# Nanobody substitutions against a Lysobacter thioesterase

The target is a thioesterase from Lysobacter.

Target sequence: MQDVRAMLADHLDTIPMVRAMQVGLGDIEPARLVLHAPLAANLNDKGCAFGGSLVSLMTLAGWAWVTTRLHAAGFEGCEVFVADSQVQYLAPLWDDLIAEAVAAEGEDADAFLGTFAQRGKARITVEARVPLPEGGLATTMRARYVAFAKR

Starting nanobody, numbered sequentially along the chain: EVQLLESGGGEVQPGGSLRLSCAASGFTFWYAGMSWYRQAPGKQREWVSTIGFIGDTKYAESVKGRFTISRDNAKNTLYLQMSSLRAEDTAVYYCAKNRRRSLEGAESEEGVDYWGQGTLVTVKP

Backbone model:
Amino acid sequence: MQDVRAMLADHLDTIPMVRAMQVGLGDIEPARLVLHAPLAANLNDKGCAFGGSLVSLMTLAGWAWVTTRLHAAGFEGCEVFVADSQVQYLAPLWDDLIAEAVAAEGEDADAFLGTFAQRGKARITVEARVPLPEGGLATTMRARYVAFAKR
Amino acid sequence: EVQLLESGGGEVQPGGSLRLSCAASGFTFWYAGMSWYRQAPGKQREWVSTIGFIGDTKYAESVKGRFTISRDNAKNTLYLQMSSLRAEDTAVYYCAKNRRRSLEGAESEEGVDYWGQGTLVTVKP
Repeated sequence: MQDVRAMLADHLDTIPMVRAMQVGLGDIEPARLVLHAPLAANLNDKGCAFGGSLVSLMTLAGWAWVTTRLHAAGFEGCEVFVADSQVQYLAPLWDDLIAEAVAAEGEDADAFLGTFAQRGKARITVEARVPLPEGGLATTMRARYVAFAKR
Repeated sequence: EVQLLESGGGEVQPGGSLRLSCAASGFTFWYAGMSWYRQAPGKQREWVSTIGFIGDTKYAESVKGRFTISRDNAKNTLYLQMSSLRAEDTAVYYCAKNRRRSLEGAESEEGVDYWGQGTLVTVKP
């Protein structure tokens, strides 16, 4: 866990847009990964959270979750890409951004890891969400990720 | 429903220490900003300290260097470690859930979403 947090932080620090968003690491757990970013760095022209930042943060959270699952299973240096995503904007967010990522309902993280171990390539669908401070959701994402073995 | 249950209050000698706890339920604890307030007899309730959801902190000048706010997100518990206590610290101490998850709007009761019942701290003369 300590090593995976440092690995993620190092990777994220190489991305200029991620630095501009001031992305931070929250909880890193087997079932769930959380990223956050300050509203002040991610404002739209109305003073609430920028839609581009919301989708970017959720996409990064999904990427980090998949990467963390591979790392925990002993696969290092894997390449993880988002293949597609669908985002719904449900309500404006007037507070700091939190994005949670989990395996989508019906997905089996162990099956994903098993396929990756066998074939050096696997896909998994992730659900991510941005909660409102008062309850409910500001945005949601469903996205498919593809992982490739190191080469 | 949101519940905030303070404990750890009591009597202490000047220069002494106490640790207050606030057990939180009914909301996703670590997503919330949390505060301590206090109310001395005959005075307005005043802000003591705030901790944002990422663990950043802010303190009233009167307690800076003597009090430490902290949180344990696994136990849904907010803490206030008080040391070098003075007679002026005698008050009922309140746990509060803020409306904002960040430090924004701290220091004002208008930024409080829910209040605890309070716990009495008495610093003896």

All structures and binding outcomes here are computed predictions, and none has been tested by experiment.

## Side chains across the binding loops

What happens when Y31I puts isoleucine in place of the binder's CDR1 tyrosine?

Prediction: Binding is essentially unchanged in the model, and the starting design remains the parent, the best design so far. Ile31 still rests against target Ile98 and Pro131 but loses tyrosine's packing and hydrogen bond with Glu100. Elsewhere, binder Phe53 loses contact with target Asp96, while binder Arg101 gains a salt bridge to target Asp95, which may compensate.

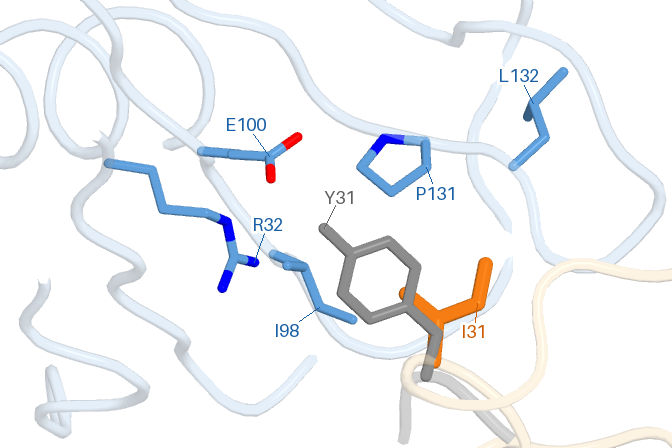
Y31I is shown with the old side chain in gray, the new one in orange, and target residues including Ile98, Glu100 and Pro131 in blue. In every panel, a dashed line is a polar contact in that particular model; the discussion ignores those that don't recur across predictions.

How does R101V, in CDR3, affect the interaction?

Prediction: A large predicted loss follows. Arg101 lies against target Asp95, Asp96, Ile98 and Pro133, and hydrogen-bonds to the backbones of Asp96 and Pro131. Valine's short, nonpolar side chain cannot form those bonds, a likely cause, although the mutant cannot be placed reliably.

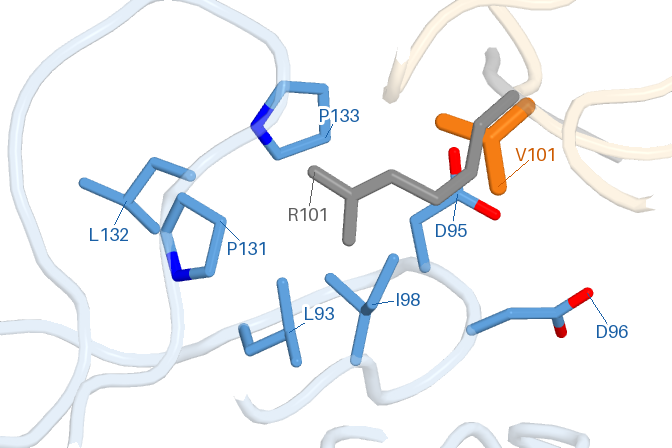
R101V is shown near target Asp95, Asp96, Ile98, Pro131 and Pro133.

What does F53Y, adding a hydroxyl to a CDR2 ring, do?

Prediction: The modelled interaction gets much weaker. Phe53 sits against target His36, Asp96 and Ile98. The mutant's binding geometry is uncertain, so the contacts do not reveal why this small addition costs so much.

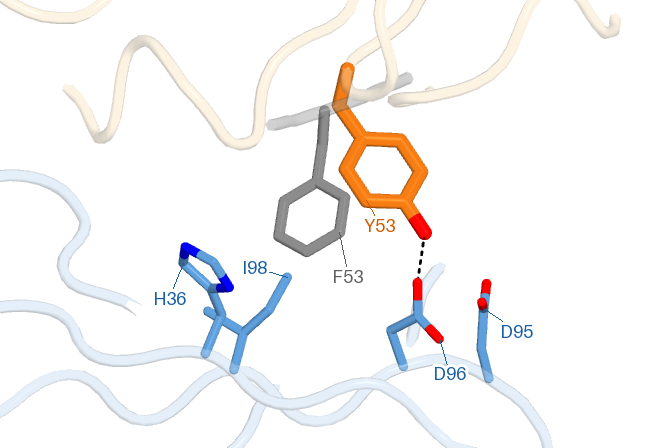
F53Y is shown near target His36, Asp96 and Ile98.

## Along CDR3

What follows from A106S, which makes a small binder side chain polar?

Prediction: Computed affinity decreases sharply. Ala106 has no consistent contact with the target, and the mutant has no dependable placement, leaving the loss unexplained.

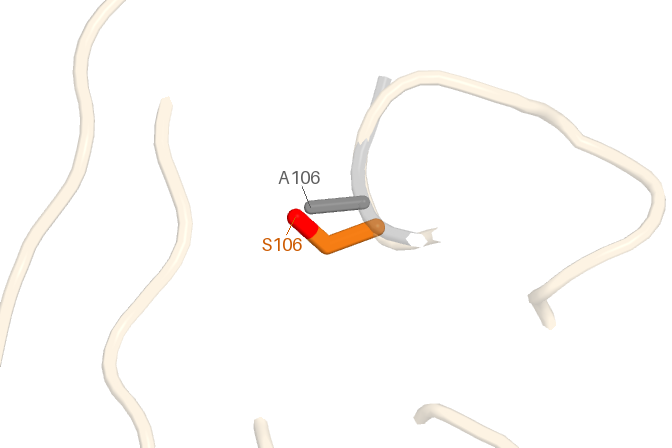
A106S is overlaid on the parent's pose, with no target residue near enough to draw.

How does the binder respond to the extra methyl group of S102T?

Prediction: Modelled binding is greatly reduced. Ser102 only grazes target Asp95 and Asp96. A branched side chain might crowd this spot or alter the loop's shape, but the mutant complex is too uncertain to tell.

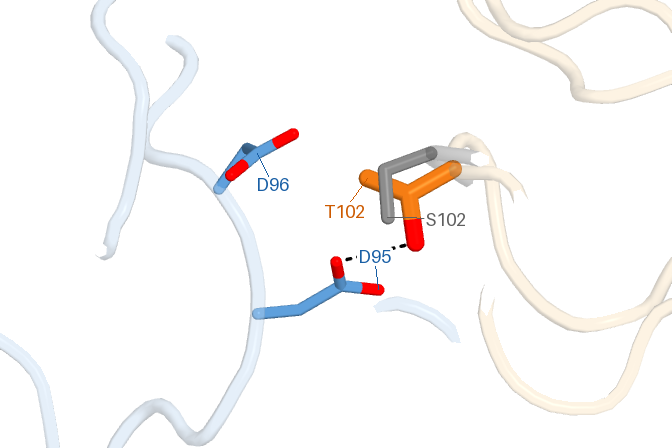
S102T is shown beside target Asp95 and Asp96.

What is the effect of D113A, which removes a negative charge from CDR3?

Prediction: This is a predicted gain, and the mutant becomes the parent. Asp113 has no lasting target contact, and Ala113 only brushes target Glu134. With so little new contact, relief of repulsion from that acidic residue is a plausible reason.

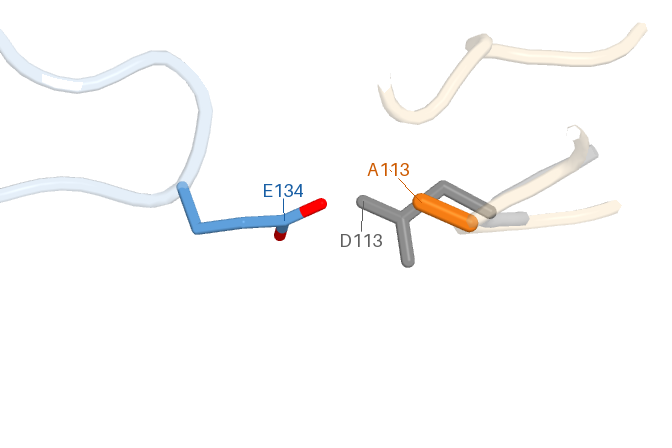
D113A is shown near target Glu134.

## Facing the target's strands

What happens when F53R brings a positive charge into CDR2?

Prediction: Expected affinity decreases steeply, and no reliable complex emerges. Although target Asp96 is acidic, Phe53 also meets target His36 and Ile98. That surface probably suits an aromatic ring better than a flexible, charged chain.

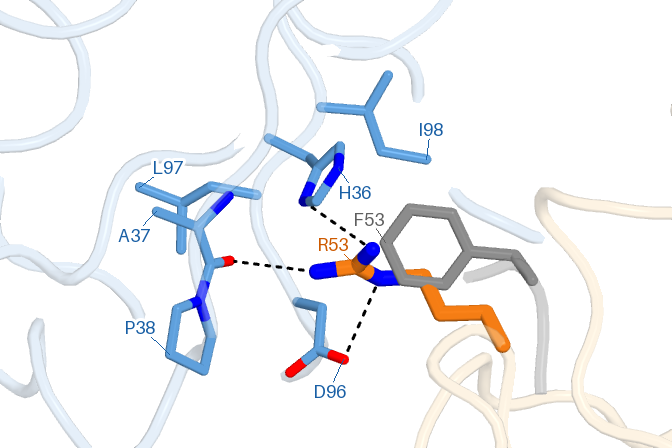
F53R is shown near target His36, Asp96, Leu97 and Ile98.

How does W30S, exchanging a bulky CDR1 residue for a small one, fare?

Prediction: The modelled interaction gets stronger, so W30S joins D113A in the parent. Trp30 leans on target Asp27 and Arg32, whereas Ser30 just skims Asp27. In CDR3, binder Arg99 gains packing and a salt bridge with target Glu134, and the backbone of binder Ser102 gains a hydrogen bond to target Asp95. Removing the bulk may let CDR3 settle more closely.

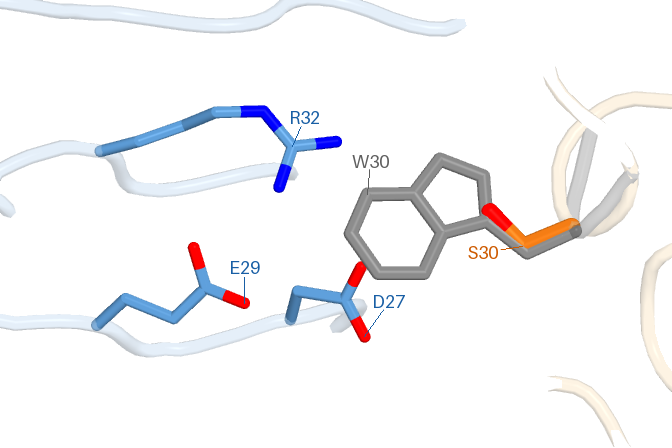
W30S is shown near target Asp27, Glu29 and Arg32.

What does enlarging the neighbouring binder ring with Y31W do?

Prediction: Computed binding is reduced. In this parent, Tyr31 hydrogen-bonds to target Arg32 and Glu100. Tryptophan covers target Ile98, Glu100 and Pro131 without those bonds, which may explain the loss. Binder Arg99 also loses its packing against target Glu134.

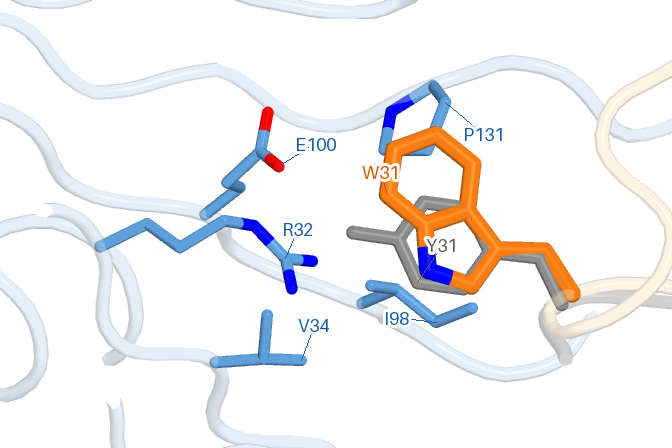
Y31W is shown with target Arg32, Ile98, Glu100 and Pro131.

## At the target's acidic loops

What results from placing an acid in CDR3 with S102D?

Prediction: The predicted loss is large. Ser102 now hydrogen-bonds to target Asp95 through both backbone and side chain. The mutant's placement is unresolved, but aspartate would probably be repelled by target Asp95 and Asp96.

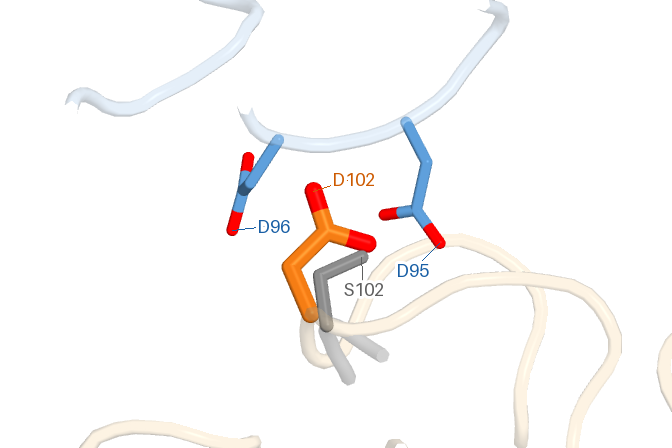
S102D is shown beside target Asp95 and Asp96.

How does the aromatic substitution R101Y compare with the parent?

Prediction: Modelled affinity decreases greatly. Tyr101 keeps the main-chain bond to target Asp95, contacts Ile98 and Pro133, and bonds to the backbones of Pro131 and Leu132. However, it loses arginine's hold on target Asp96, along with the positive charge. Binder Arg99 also lets go of target Glu134, and binder Ser102 loses its backbone bond to target Asp95, suggesting a disturbance along the loop.

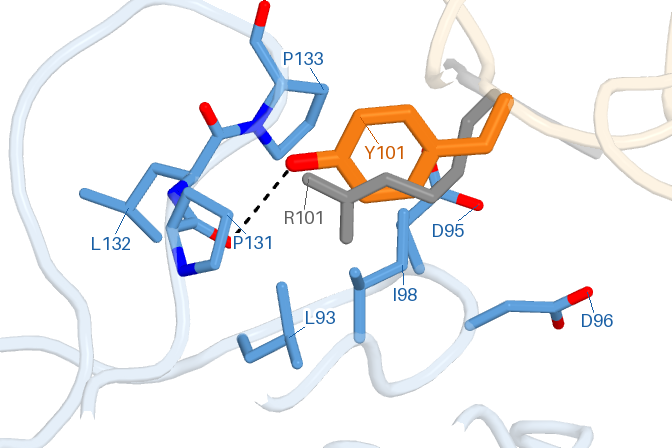
R101Y is shown among target Asp95, Asp96, Ile98, Pro131, Leu132 and Pro133.

What does F53Y do in a parent that carries D113A and W30S?

Prediction: Computed binding is about the same, and the parent keeps phenylalanine. Tyr53 preserves the contacts with target His36, Asp96 and Ile98 and adds a hydrogen bond to Asp96, with no clear benefit. The same substitution is very costly in the starting design, so its effect depends on the rest of the binder.

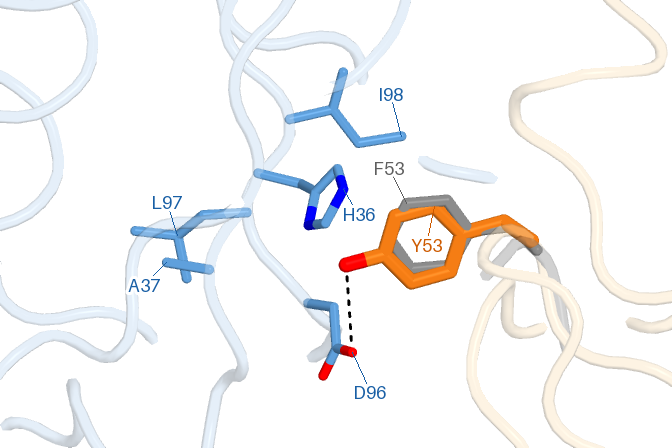
F53Y is shown with target His36, Asp96, Leu97 and Ile98.

What happens when R99S shortens a CDR3 side chain and removes its charge?

Prediction: Expected affinity hardly moves, and the substitution is not carried forward. The packing and salt bridge with target Glu134 disappear, leaving Ser99 in faint contact with target Asp95 and Pro133. Binder Arg100 also loses a salt bridge to target Asp95. These charge pairs apparently contribute little overall.

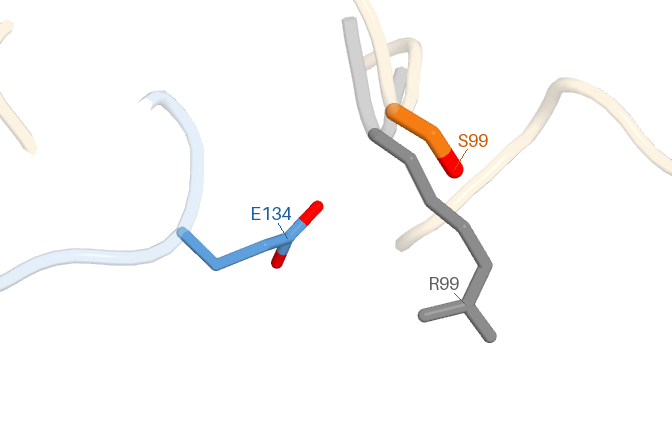
R99S is shown near target Glu134.

How does S102Y, introducing a ring into CDR3, change things?

Prediction: The modelled interaction becomes far weaker, with no trustworthy bound arrangement. Tyrosine has a hydroxyl but probably holds it too far out to reproduce serine's bond to target Asp95. Together with the threonine and aspartate mutants, this suggests a site for a small, unbranched, neutral residue.

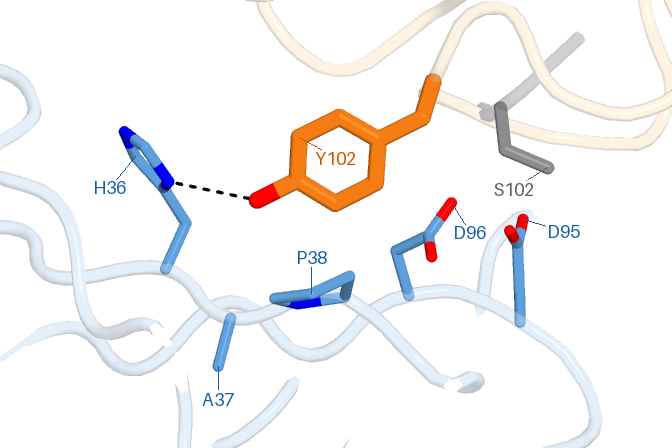
S102Y is shown near target His36, Pro38, Asp95 and Asp96.

## CDR2 and the surface around target Ile98

What comes of G52S, next to the binder's Phe53?

Prediction: Computed binding is improved, and G52S enters the parent. Neither glycine nor serine makes a persistent target contact, and binder Arg100 loses its salt bridge to target Asp95, so the contacts do not explain the gain. Serine may steady CDR2 by limiting backbone flexibility.

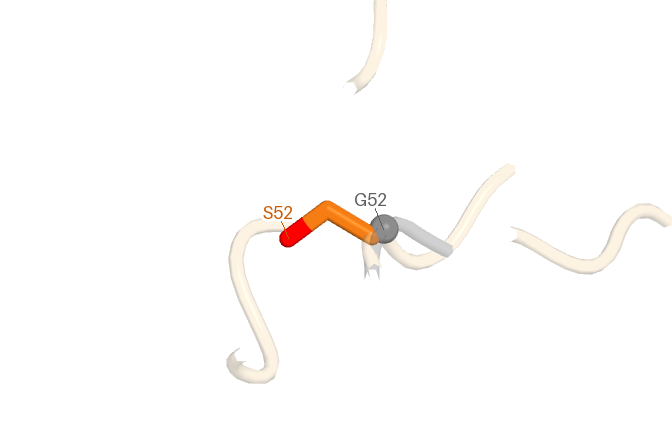
G52S is shown with no target residue close enough to draw.

What does Y31M, with its flexible nonpolar chain, do in CDR1?

Prediction: Modelled affinity decreases. Met31 retains packing against target Ile98, Glu100 and Pro131, but gives up contact with Val34 and the hydrogen bonds to Arg32 and Glu100. Those bonds may matter more here than in the starting design, where Tyr31 has no bond to target Arg32 and isoleucine is tolerated.

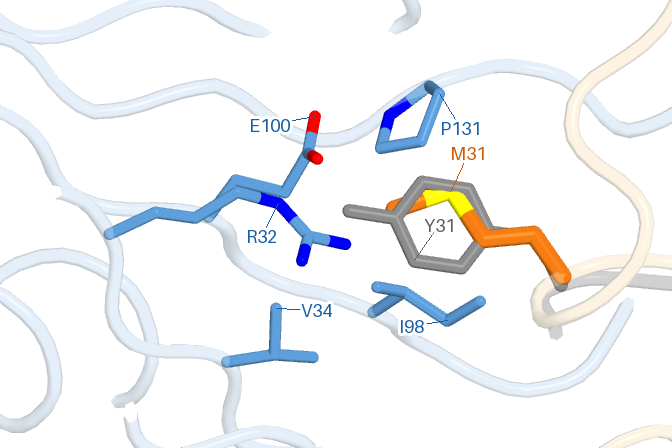
Y31M is shown with target Arg32, Val34, Ile98, Glu100 and Pro131.

How does the binder fare with histidine in CDR3, through R101H?

Prediction: There is a large predicted loss. His101 keeps the main-chain bond to target Asp95 and still meets Ile98 and Pro133. It loses the packing with target Asp96 and the bonds to the backbones of Asp96 and Pro131, probably because it is shorter and mostly uncharged. Binder Tyr31 also loses packing against target Glu100.

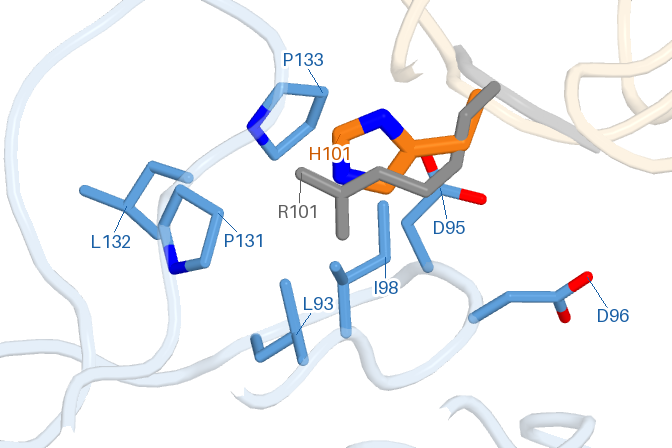
R101H is shown near target Asp95, Asp96, Ile98, Pro131 and Pro133.

## The interface as a whole

The best design carries W30S, G52S and D113A, and its predicted binding is greatly improved over the start.

Final sequence: EVQLLESGGGEVQPGGSLRLSCAASGFTFSYAGMSWYRQAPGKQREWVSTISFIGDTKYAESVKGRFTISRDNAKNTLYLQMSSLRAEDTAVYYCAKNRRRSLEGAESEEGVAYWGQGTLVTVKP

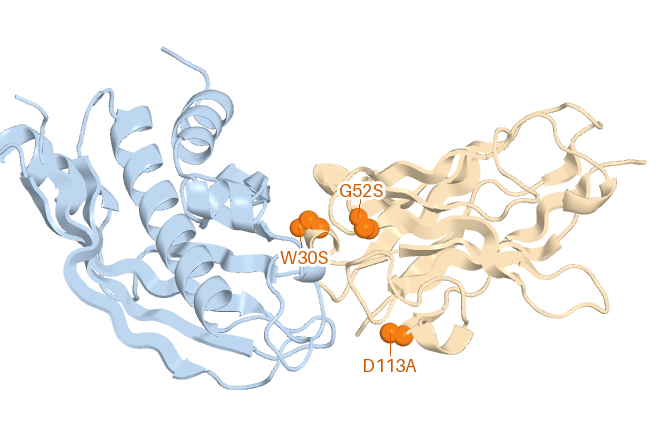
The final complex shows the target in pale blue and the binder in pale orange, with the side chains from W30S, G52S and D113A as orange spheres.

The predictions favor a binder that pairs hydrogen bonds to the target's acidic loops with aromatic packing around target Ile98. In CDR3, they favor arginine at 101, reaching the backbones of target Asp96 and Pro131, and serine at 102, bonding to target Asp95. Every replacement tried at either position brings a large predicted loss. Binder Arg100 contacts target Trp94 and Asp95, and binder Ile54 contacts target His36, but neither is varied. Binder Arg99 can give up its salt bridge at little predicted cost.

Against the strands, the predictions favor tyrosine at binder position 31, combining packing with bonds to target Arg32 and Glu100. Position 53 suits phenylalanine, with tyrosine tolerated once W30S and D113A are present. Around these contacts, the favored binder residues are serine at 30 and 52 and alanine at 106 and 113. The predictions argue against a bulky tryptophan at 30, arginine at 53, larger side chains at 102, and negative charge near target Asp95, Asp96 or Glu134.